# Minibinder recognition of an archaeal RelE/ParE toxin

The target is a type II toxin-antitoxin system RelE/ParE family toxin from Thermoproteota.

Target sequence: MNTFNIKVKRRAFRALERLPRDYRLRVLEVLDELSINPIPFREYDLKKLKGYEDTFRIRIGDIRIVYTIDWDARNITVHYVGHRERAY

Starting binder sequence: MTLAERRRERHKRELERRFGKKLVRVSENHYEIVDDRGRVVKEVVLLPNNTVRFTASDGMYLMNINSEAAIDEVIRLIE

Structure prediction before any mutation:
Amino acid sequence: MNTFNIKVKRRAFRALERLPRDYRLRVLEVLDELSINPIPFREYDLKKLKGYEDTFRIRIGDIRIVYTIDWDARNITVHYVGHRERAY
Amino acid sequence: MTLAERRRERHKRELERRFGKKLVRVSENHYEIVDDRGRVVKEVVLLPNNTVRFTASDGMYLMNINSEAAIDEVIRLIE
């Protein structure tokens, strides 16, 4: 079975650790799904981010997960986990 | 013993061999790696289907351990 390895970058990992337990577990479930199905548009609120190659956003309530797929290496990099940031 | 169980057992042996006394078993499938003062510096969680979740200096990883090379890579990344 061909799965994807997932790396959650340090900044995103620290943000994940700070989430309430229920949200943290839901994000981990998404990562499990991404390892098997890297574009789970039927399962989650998913959009491709324009202006970036192979980069997607999944929304879980107010939490967003931004990740990039490297199809050749079968690697997924999670760049961001957290709430939508507000501009001042 | 199933193939998945053999790989899990091998991974546990490699963790024990590589980290020795610094490896602390928190529960059956959950390990911590400690420094010389006993402080937890890394975590390794063995999940179903030969999947491992672990901390490294550059983040958190979720990887499938489907070969000996994958086990070796996990150990190298934990370092």

All structures and effects on binding described here come from calculation, and none from experiment.

## 1. Four positions on two strands

The first design makes the binder replacements R53->V on strand 4 and M60->N, Y61->K and M63->E on strand 5. The original residues lie against target L28, V8 and F13, K7, and N5, respectively, and M60 also hydrogen-bonds to V8, backbone to backbone.

Predicted affinity decreases sharply, and no reliable complex is obtained. Plausibly, asparagine is too polar for the V8/F13 patch and lysine is repelled by K7, but the four effects cannot be separated.

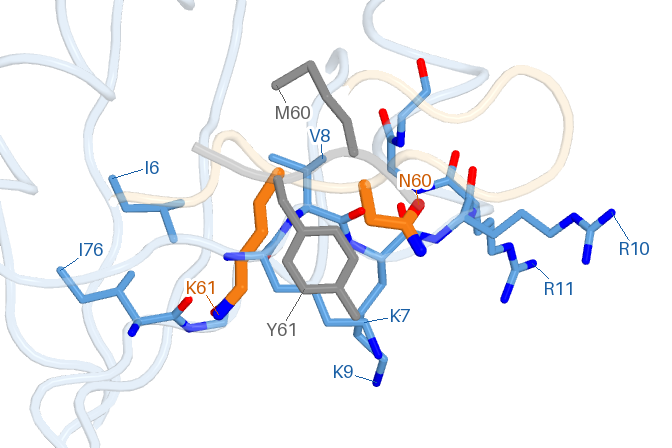
M60->N and Y61->K overlaid on the earlier pose near target K7, V8 and F13, with old side chains gray, new ones orange and target residues blue. In every panel, a dashed line is a polar contact in that particular model; the text goes by what most predictions agree on, which may be fewer bonds.

## 2. Strand 5 and the preceding loop

G59->E, M60->F, Y61->D and M63->L alter the same region. Binder G59 only grazes target residues 8–10 and F13, while the other three contact V8/F13, K7 and N5.

The calculation strongly disfavors this design and cannot place it with confidence. Losing glycine may strain the loop leading into the strand.

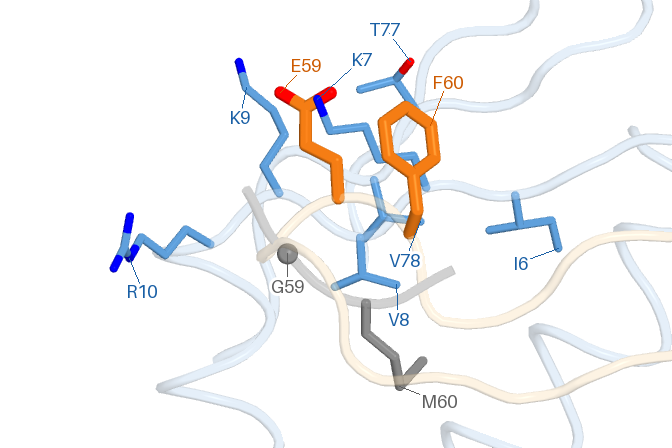
M60->F and G59->E overlaid on the earlier pose near target V8, K9 and R10.

## 3. The end of strand 5

M63->T and N64->H replace the binder residues facing target N5, which M63 rests against and N64 engages through a backbone hydrogen bond.

The pair is expected to reduce affinity. H64 keeps that bond and adds packing and a hydrogen bond with target T3, but T63 hardly reaches N5. Binder L62 also shifts from target I6 to D32, probably a poor exchange for a nonpolar side chain.

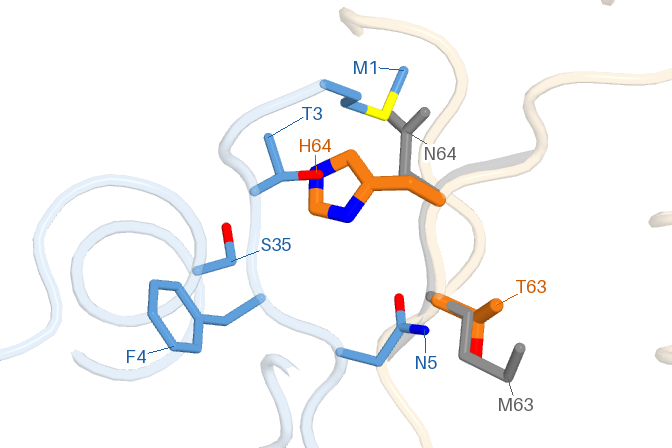
N64->H and M63->T beside target T3 and N5.

## 4. Two phenylalanines

M60->F and L62->F enlarge the binder side chains covering target V8/F13 and I6. Both positions also pair with the target backbone.

Predicted affinity falls steeply. F60 additionally reaches target L28 and F62 reaches L31, yet binder D58 loses its backbone hydrogen bond to target R10. The rings may gain their contacts at the cost of displacing the adjoining loop.

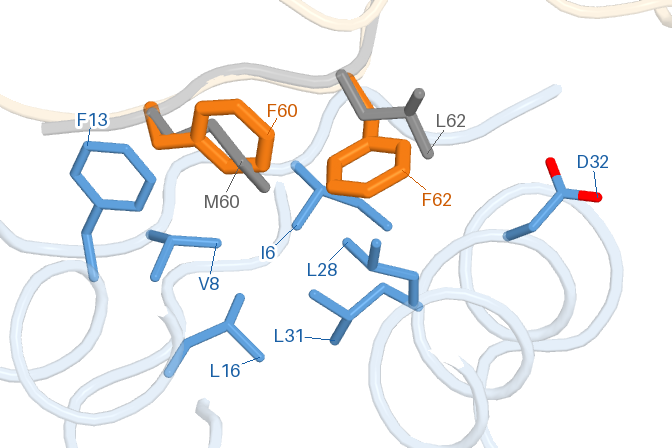
M60->F and L62->F among target I6, V8, F13, L28 and L31.

## 5. Positions 53 and 60

R53->Q shortens the binder side chain lying on target L28, and M60->W puts an indole in place of the methionine on V8 and F13.

This design is disfavored by the calculation. W60 preserves the methionine's contacts and extends to L28, whereas Q53 leaves L28 and merely brushes target D32. The indole seems unable to compensate for the lost arginine, or may itself fit less well.

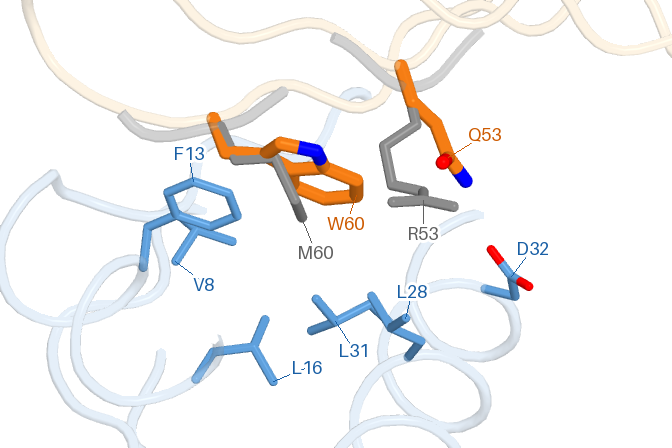
M60->W and R53->Q near target V8, F13, L28 and D32.

## 6. From the loop to position 64

S57->P, M60->Q, M63->K and N64->H are combined. Binder S57 lightly touches target R10, M60 covers V8 and F13, and M63 and N64 meet N5.

A large loss of affinity is predicted, with no dependable binding geometry. Proline may distort the loop, and glutamine brings a polar amide to a hydrophobic surface.

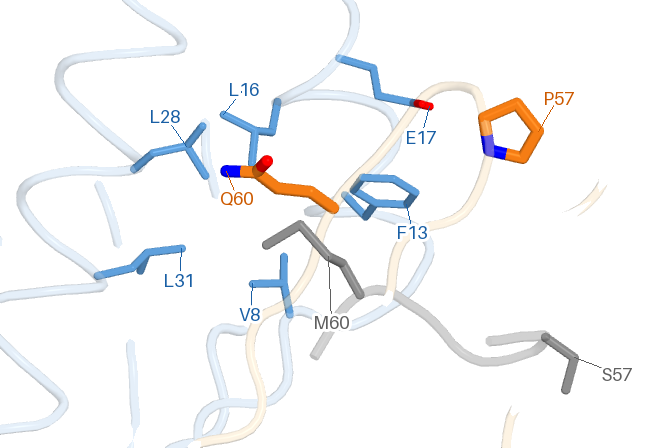
M60->Q and S57->P overlaid on the earlier pose near target V8, F13 and L28.

## 7. Either side of D58

S57->A and G59->D change two binder loop residues that make only glancing contact around target R10.

Predicted affinity decreases. A57 has no lasting contact, while D59 lies against target K7 and hydrogen-bonds to the R10 backbone. Binder D58 now leans on R10, giving up its packing and salt bridge with K7 and its backbone bond to R10. The new aspartate appears to displace a better-placed neighbor.

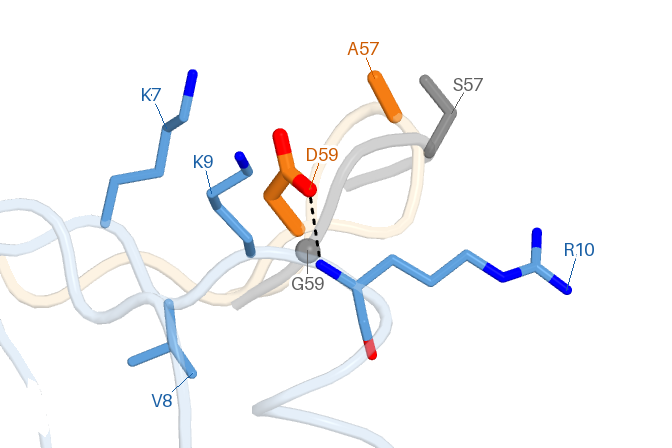
G59->D and S57->A alongside target K7, V8, K9 and R10.

## 8. The middle of strand 5

Y61->F removes the hydroxyl from the binder ring on target K7, and L62->A trims the side chain on I6.

The replacements are expected to reduce affinity greatly. F61 still contacts K7, and A62 keeps the backbone hydrogen bond to I6 but loses the side-chain packing. Uncovering I6 is the likelier cause, suggesting that strand pairing alone is insufficient.

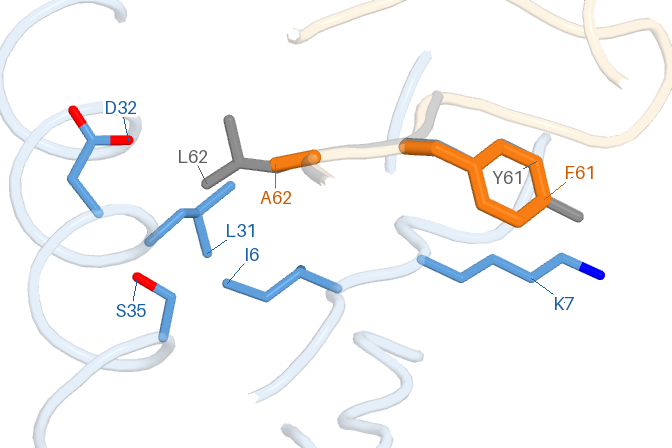
L62->A and Y61->F beside target I6 and K7.

## 9. Positions 58 and 62

D58->Y replaces the binder aspartate that engages target K7 and the R10 backbone. L62->H replaces the leucine on I6.

The design is heavily disfavored by the calculation. H62 retains I6 and reaches target D32, which also gains a salt bridge from binder R53, but Y58 only skims residues 7–10. The loss of the loop's polar anchors probably outweighs these additions.

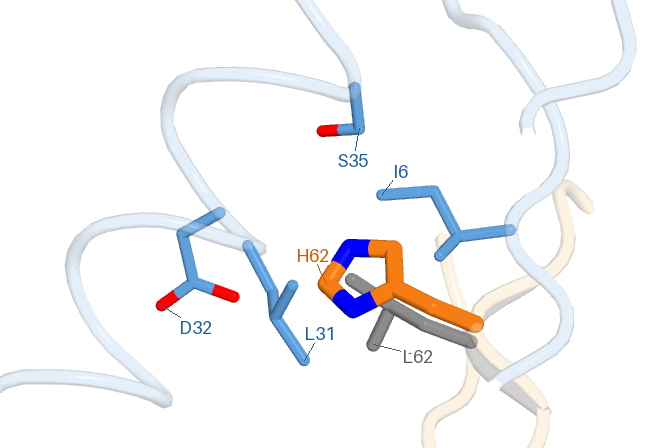
L62->H near target I6, L31 and D32.

## 10. Strands 3 and 5

L47->R changes a binder residue on strand 3 that has no persistent target contact, and L62->Y again replaces the leucine on I6.

Predicted affinity increases, and this becomes the working design. R47 lies against target D32 and forms a salt bridge with it. Y62 keeps both interactions with I6, extends across L31 and D32, and hydrogen-bonds to D32. Binder D58 loses its packing against K7 but keeps the salt bridge. Tyrosine seems suited to a hydrophobic patch with an acidic rim, although either replacement could account for the gain.

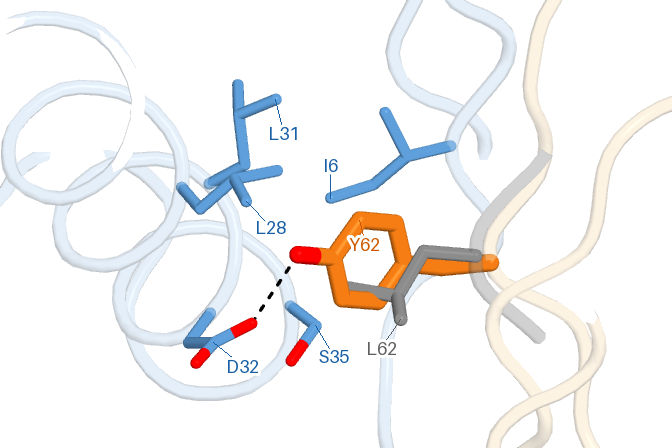
L62->Y among target I6, L31 and D32.

## 11. Positions 63 and 65

The working design, now carrying R47 and Y62, receives M63->I and I65->D. M63 contacts target N5, while loop residue I65 has no regular partner on the target.

Affinity is predicted to drop markedly. I63 scarcely meets N5, D65 makes no steady contact, and binder N64 gains a hydrogen bond to target T3. These small changes do not explain so large a loss.

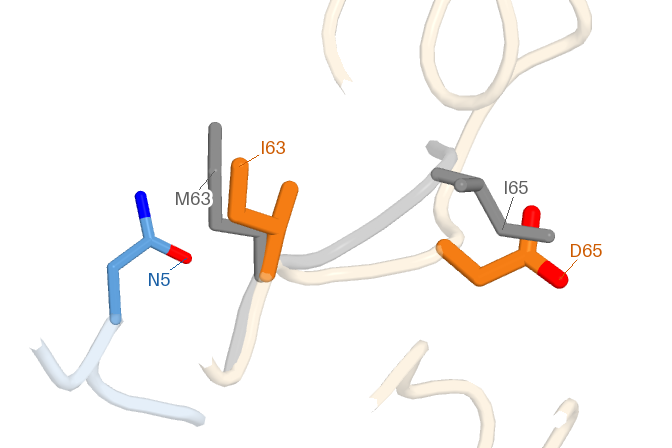
M63->I and I65->D with target N5.

## 12. Two glutamates

D58->E lengthens the binder's partner for target K7, and Y62->E replaces the ring spanning I6, L31 and D32.

The calculation disfavors the pair. E58 preserves the salt bridge and backbone bond. E62 keeps only its backbone bond to I6 and brings a negative charge close to D32. Binder R47 loses its packing on D32, though R53 gains a salt bridge there. Lost hydrophobic cover and charge repulsion at position 62 are the probable costs.

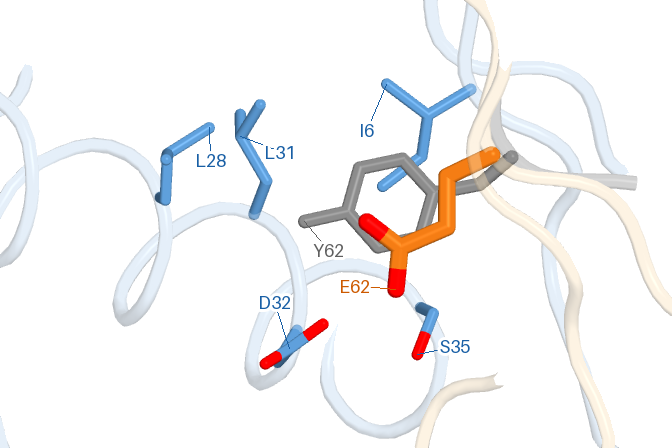
Y62->E near target I6, L31 and D32.

## 13. The entry to strand 5

G59->P and M60->V act where the binder loop passes target residues 8–10. In the working design, M60 reaches L28 as well as V8 and F13.

A severe reduction in affinity is expected, and the binding mode becomes uncertain. Proline restricts the backbone, and valine may be too short to span the patch.

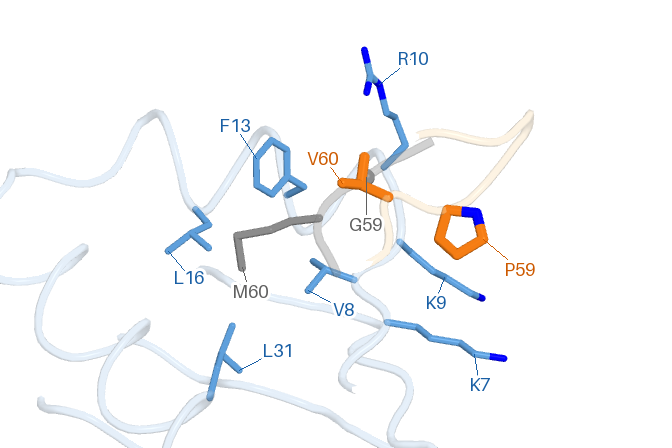
M60->V and G59->P near target V8, R10 and F13.

## 14. Across the binding face

R47->N and D58->Q remove the binder charges paired with target D32 and K7. M63->V and N64->Y change the residues facing N5.

Predicted affinity decreases substantially. N47 loses touch with the target, and Q58 retains only its backbone bond to R10. V63 and Y64 maintain the N5 contacts, and Y64 adds M1 and T3, but binder R53 and M60 both leave target L28. Added peripheral contact apparently cannot offset these combined losses.

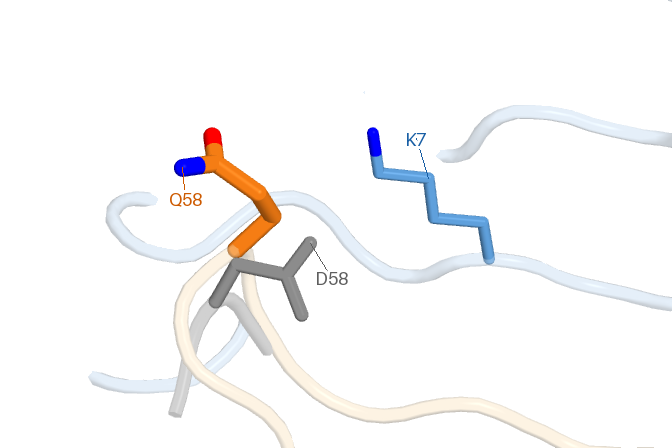
D58->Q beside target K7.

## 15. Positions 57 and 60

S57->A replaces a binder residue that now makes a backbone hydrogen bond with target R10. M60->E replaces the methionine on V8, F13 and L28.

The design is strongly disfavored, and the calculation finds no trustworthy arrangement. The cost of burying a carboxylate among nonpolar side chains is the most plausible reason.

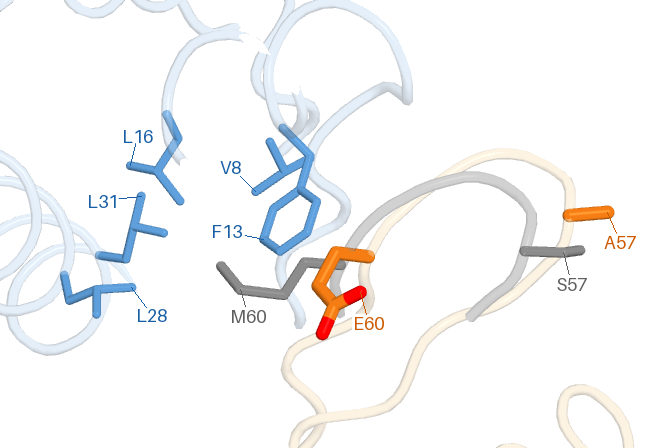
M60->E and S57->A near target V8, F13 and L28.

## 16. Center and edge together

The binder replacements are N49->R, T55->V, M60->I and Y62->R. N49 grazes target M1, T3 and I36, T55 touches F13, and M60 and Y62 cover the surface from V8 and I6 to L28 and L31.

Predicted affinity is much lower, with no well-defined complex. Branched isoleucine may lack methionine's reach, and arginine, although complementary to target D32, may cover I6 and L31 poorly.

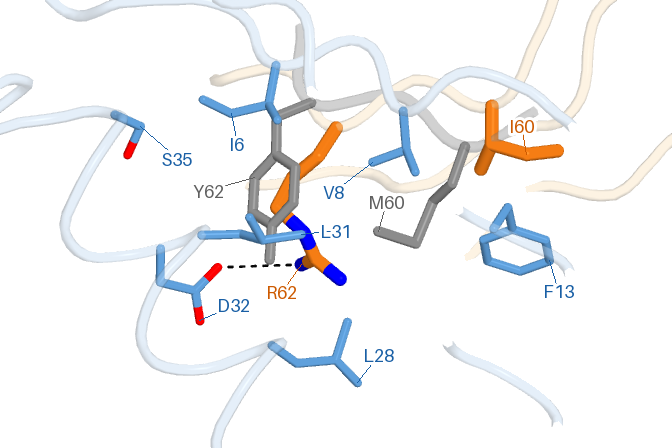
Y62->R and M60->I near target I6, V8, F13, L31 and D32.

## 17. Four polar contacts and neighbors

R47->Y, S57->R, Y61->E and N64->T replace binder residues that contact target D32, R10, K7 and N5, respectively.

The set is expected to reduce affinity drastically and yields no reliable model of the complex. R57 may repel R10, and E61 gives up the aromatic surface beneath K7, but the cause remains unresolved.

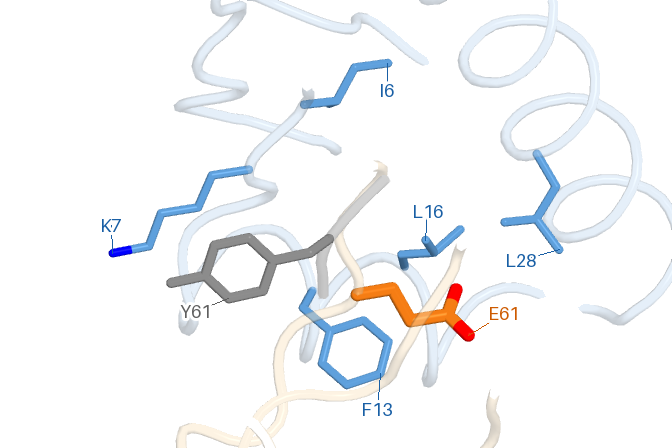
Y61->E overlaid on the earlier pose near target I6 and K7.

## 18. Positions 47 and 61

R47->N shortens the binder side chain on target D32, and Y61->L replaces the ring against K7.

The calculation disfavors this design by a wide margin. N47 has no stable contact, and L61 only brushes I6 and K7. Binder D58 loses its bonds to K7 and R10, and R53 leaves L28. The ring at 61 may help hold the lysine in place for D58.

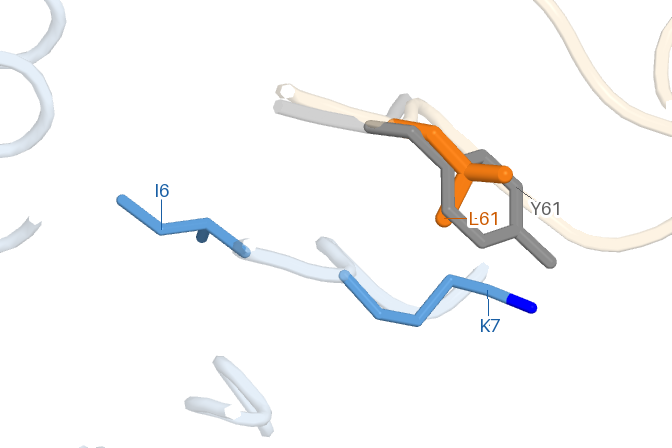
Y61->L beside target I6 and K7.

## 19. Strands 3 and 4 and their loops

R47->L, N49->Y, T51->I and S57->L all make the binder more hydrophobic. R47 pairs with target D32, N49 skims M1, T3 and I36, T51 contacts T3, and S57 makes its backbone bond with R10.

The combination is expected to enhance affinity and becomes the working design. Y49 rests on M1 and I36, and I51 spans T3 and S35. L47 still lies against D32, whose salt bridge passes to binder R53, and Y62 adds a hydrogen bond to the D32 backbone. L57 hardly contacts R10, and binder M63 leaves N5. Broader nonpolar coverage at this edge probably helps, and the R47 salt bridge proves dispensable in this setting.

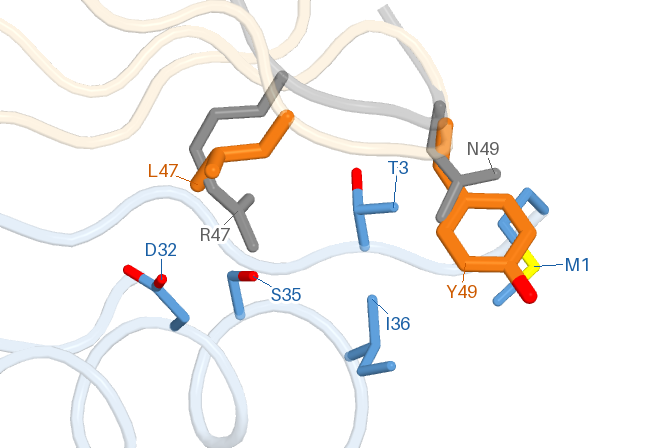
N49->Y and R47->L near target M1, T3, D32 and I36.

## What the predictions favor

Design 19 is the best overall, with a confidently modelled interface and much higher predicted affinity than the start. Its net replacements are N49->Y, T51->I, S57->L and L62->Y.

Final binder sequence: MTLAERRRERHKRELERRFGKKLVRVSENHYEIVDDRGRVVKEVVLLPYNIVRFTALDGMYYMNINSEAAIDEVIRLIE

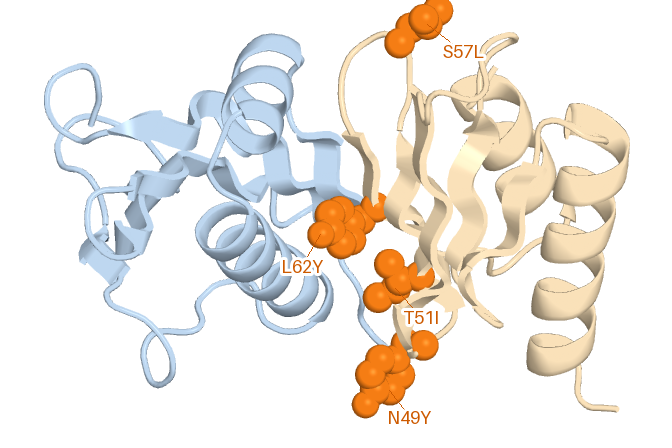
The final complex, with the target pale blue, the binder pale orange and side chains that differ from the start as orange spheres.

Because replacements always come in groups, the preferences at single positions are inferences. The predictions favor a binder strand that pairs with the target backbone at I6 and V8, flanked by hydrogen bonds to N5 and R10. Flexible, nonpolar methionine at binder position 60 covers target V8, F13 and L28, and every design replacing it fares worse. Tyrosine at 62 both covers target I6 and L31 and hydrogen-bonds to D32.

Around this core, target K7 is best served by an acid at binder position 58 and an aromatic ring at 61. Arginine at 53 contacts target L28 while pairing with D32, and sizeable hydrophobic side chains at 49 and 51 cover target M1, T3, S35 and I36.

The changes to avoid are polar, branched or bulky substitutes at binder position 60, small or charged ones at 62, the loss of glycine at 59, and extra contacts that pull D58 away from target K7 and R10.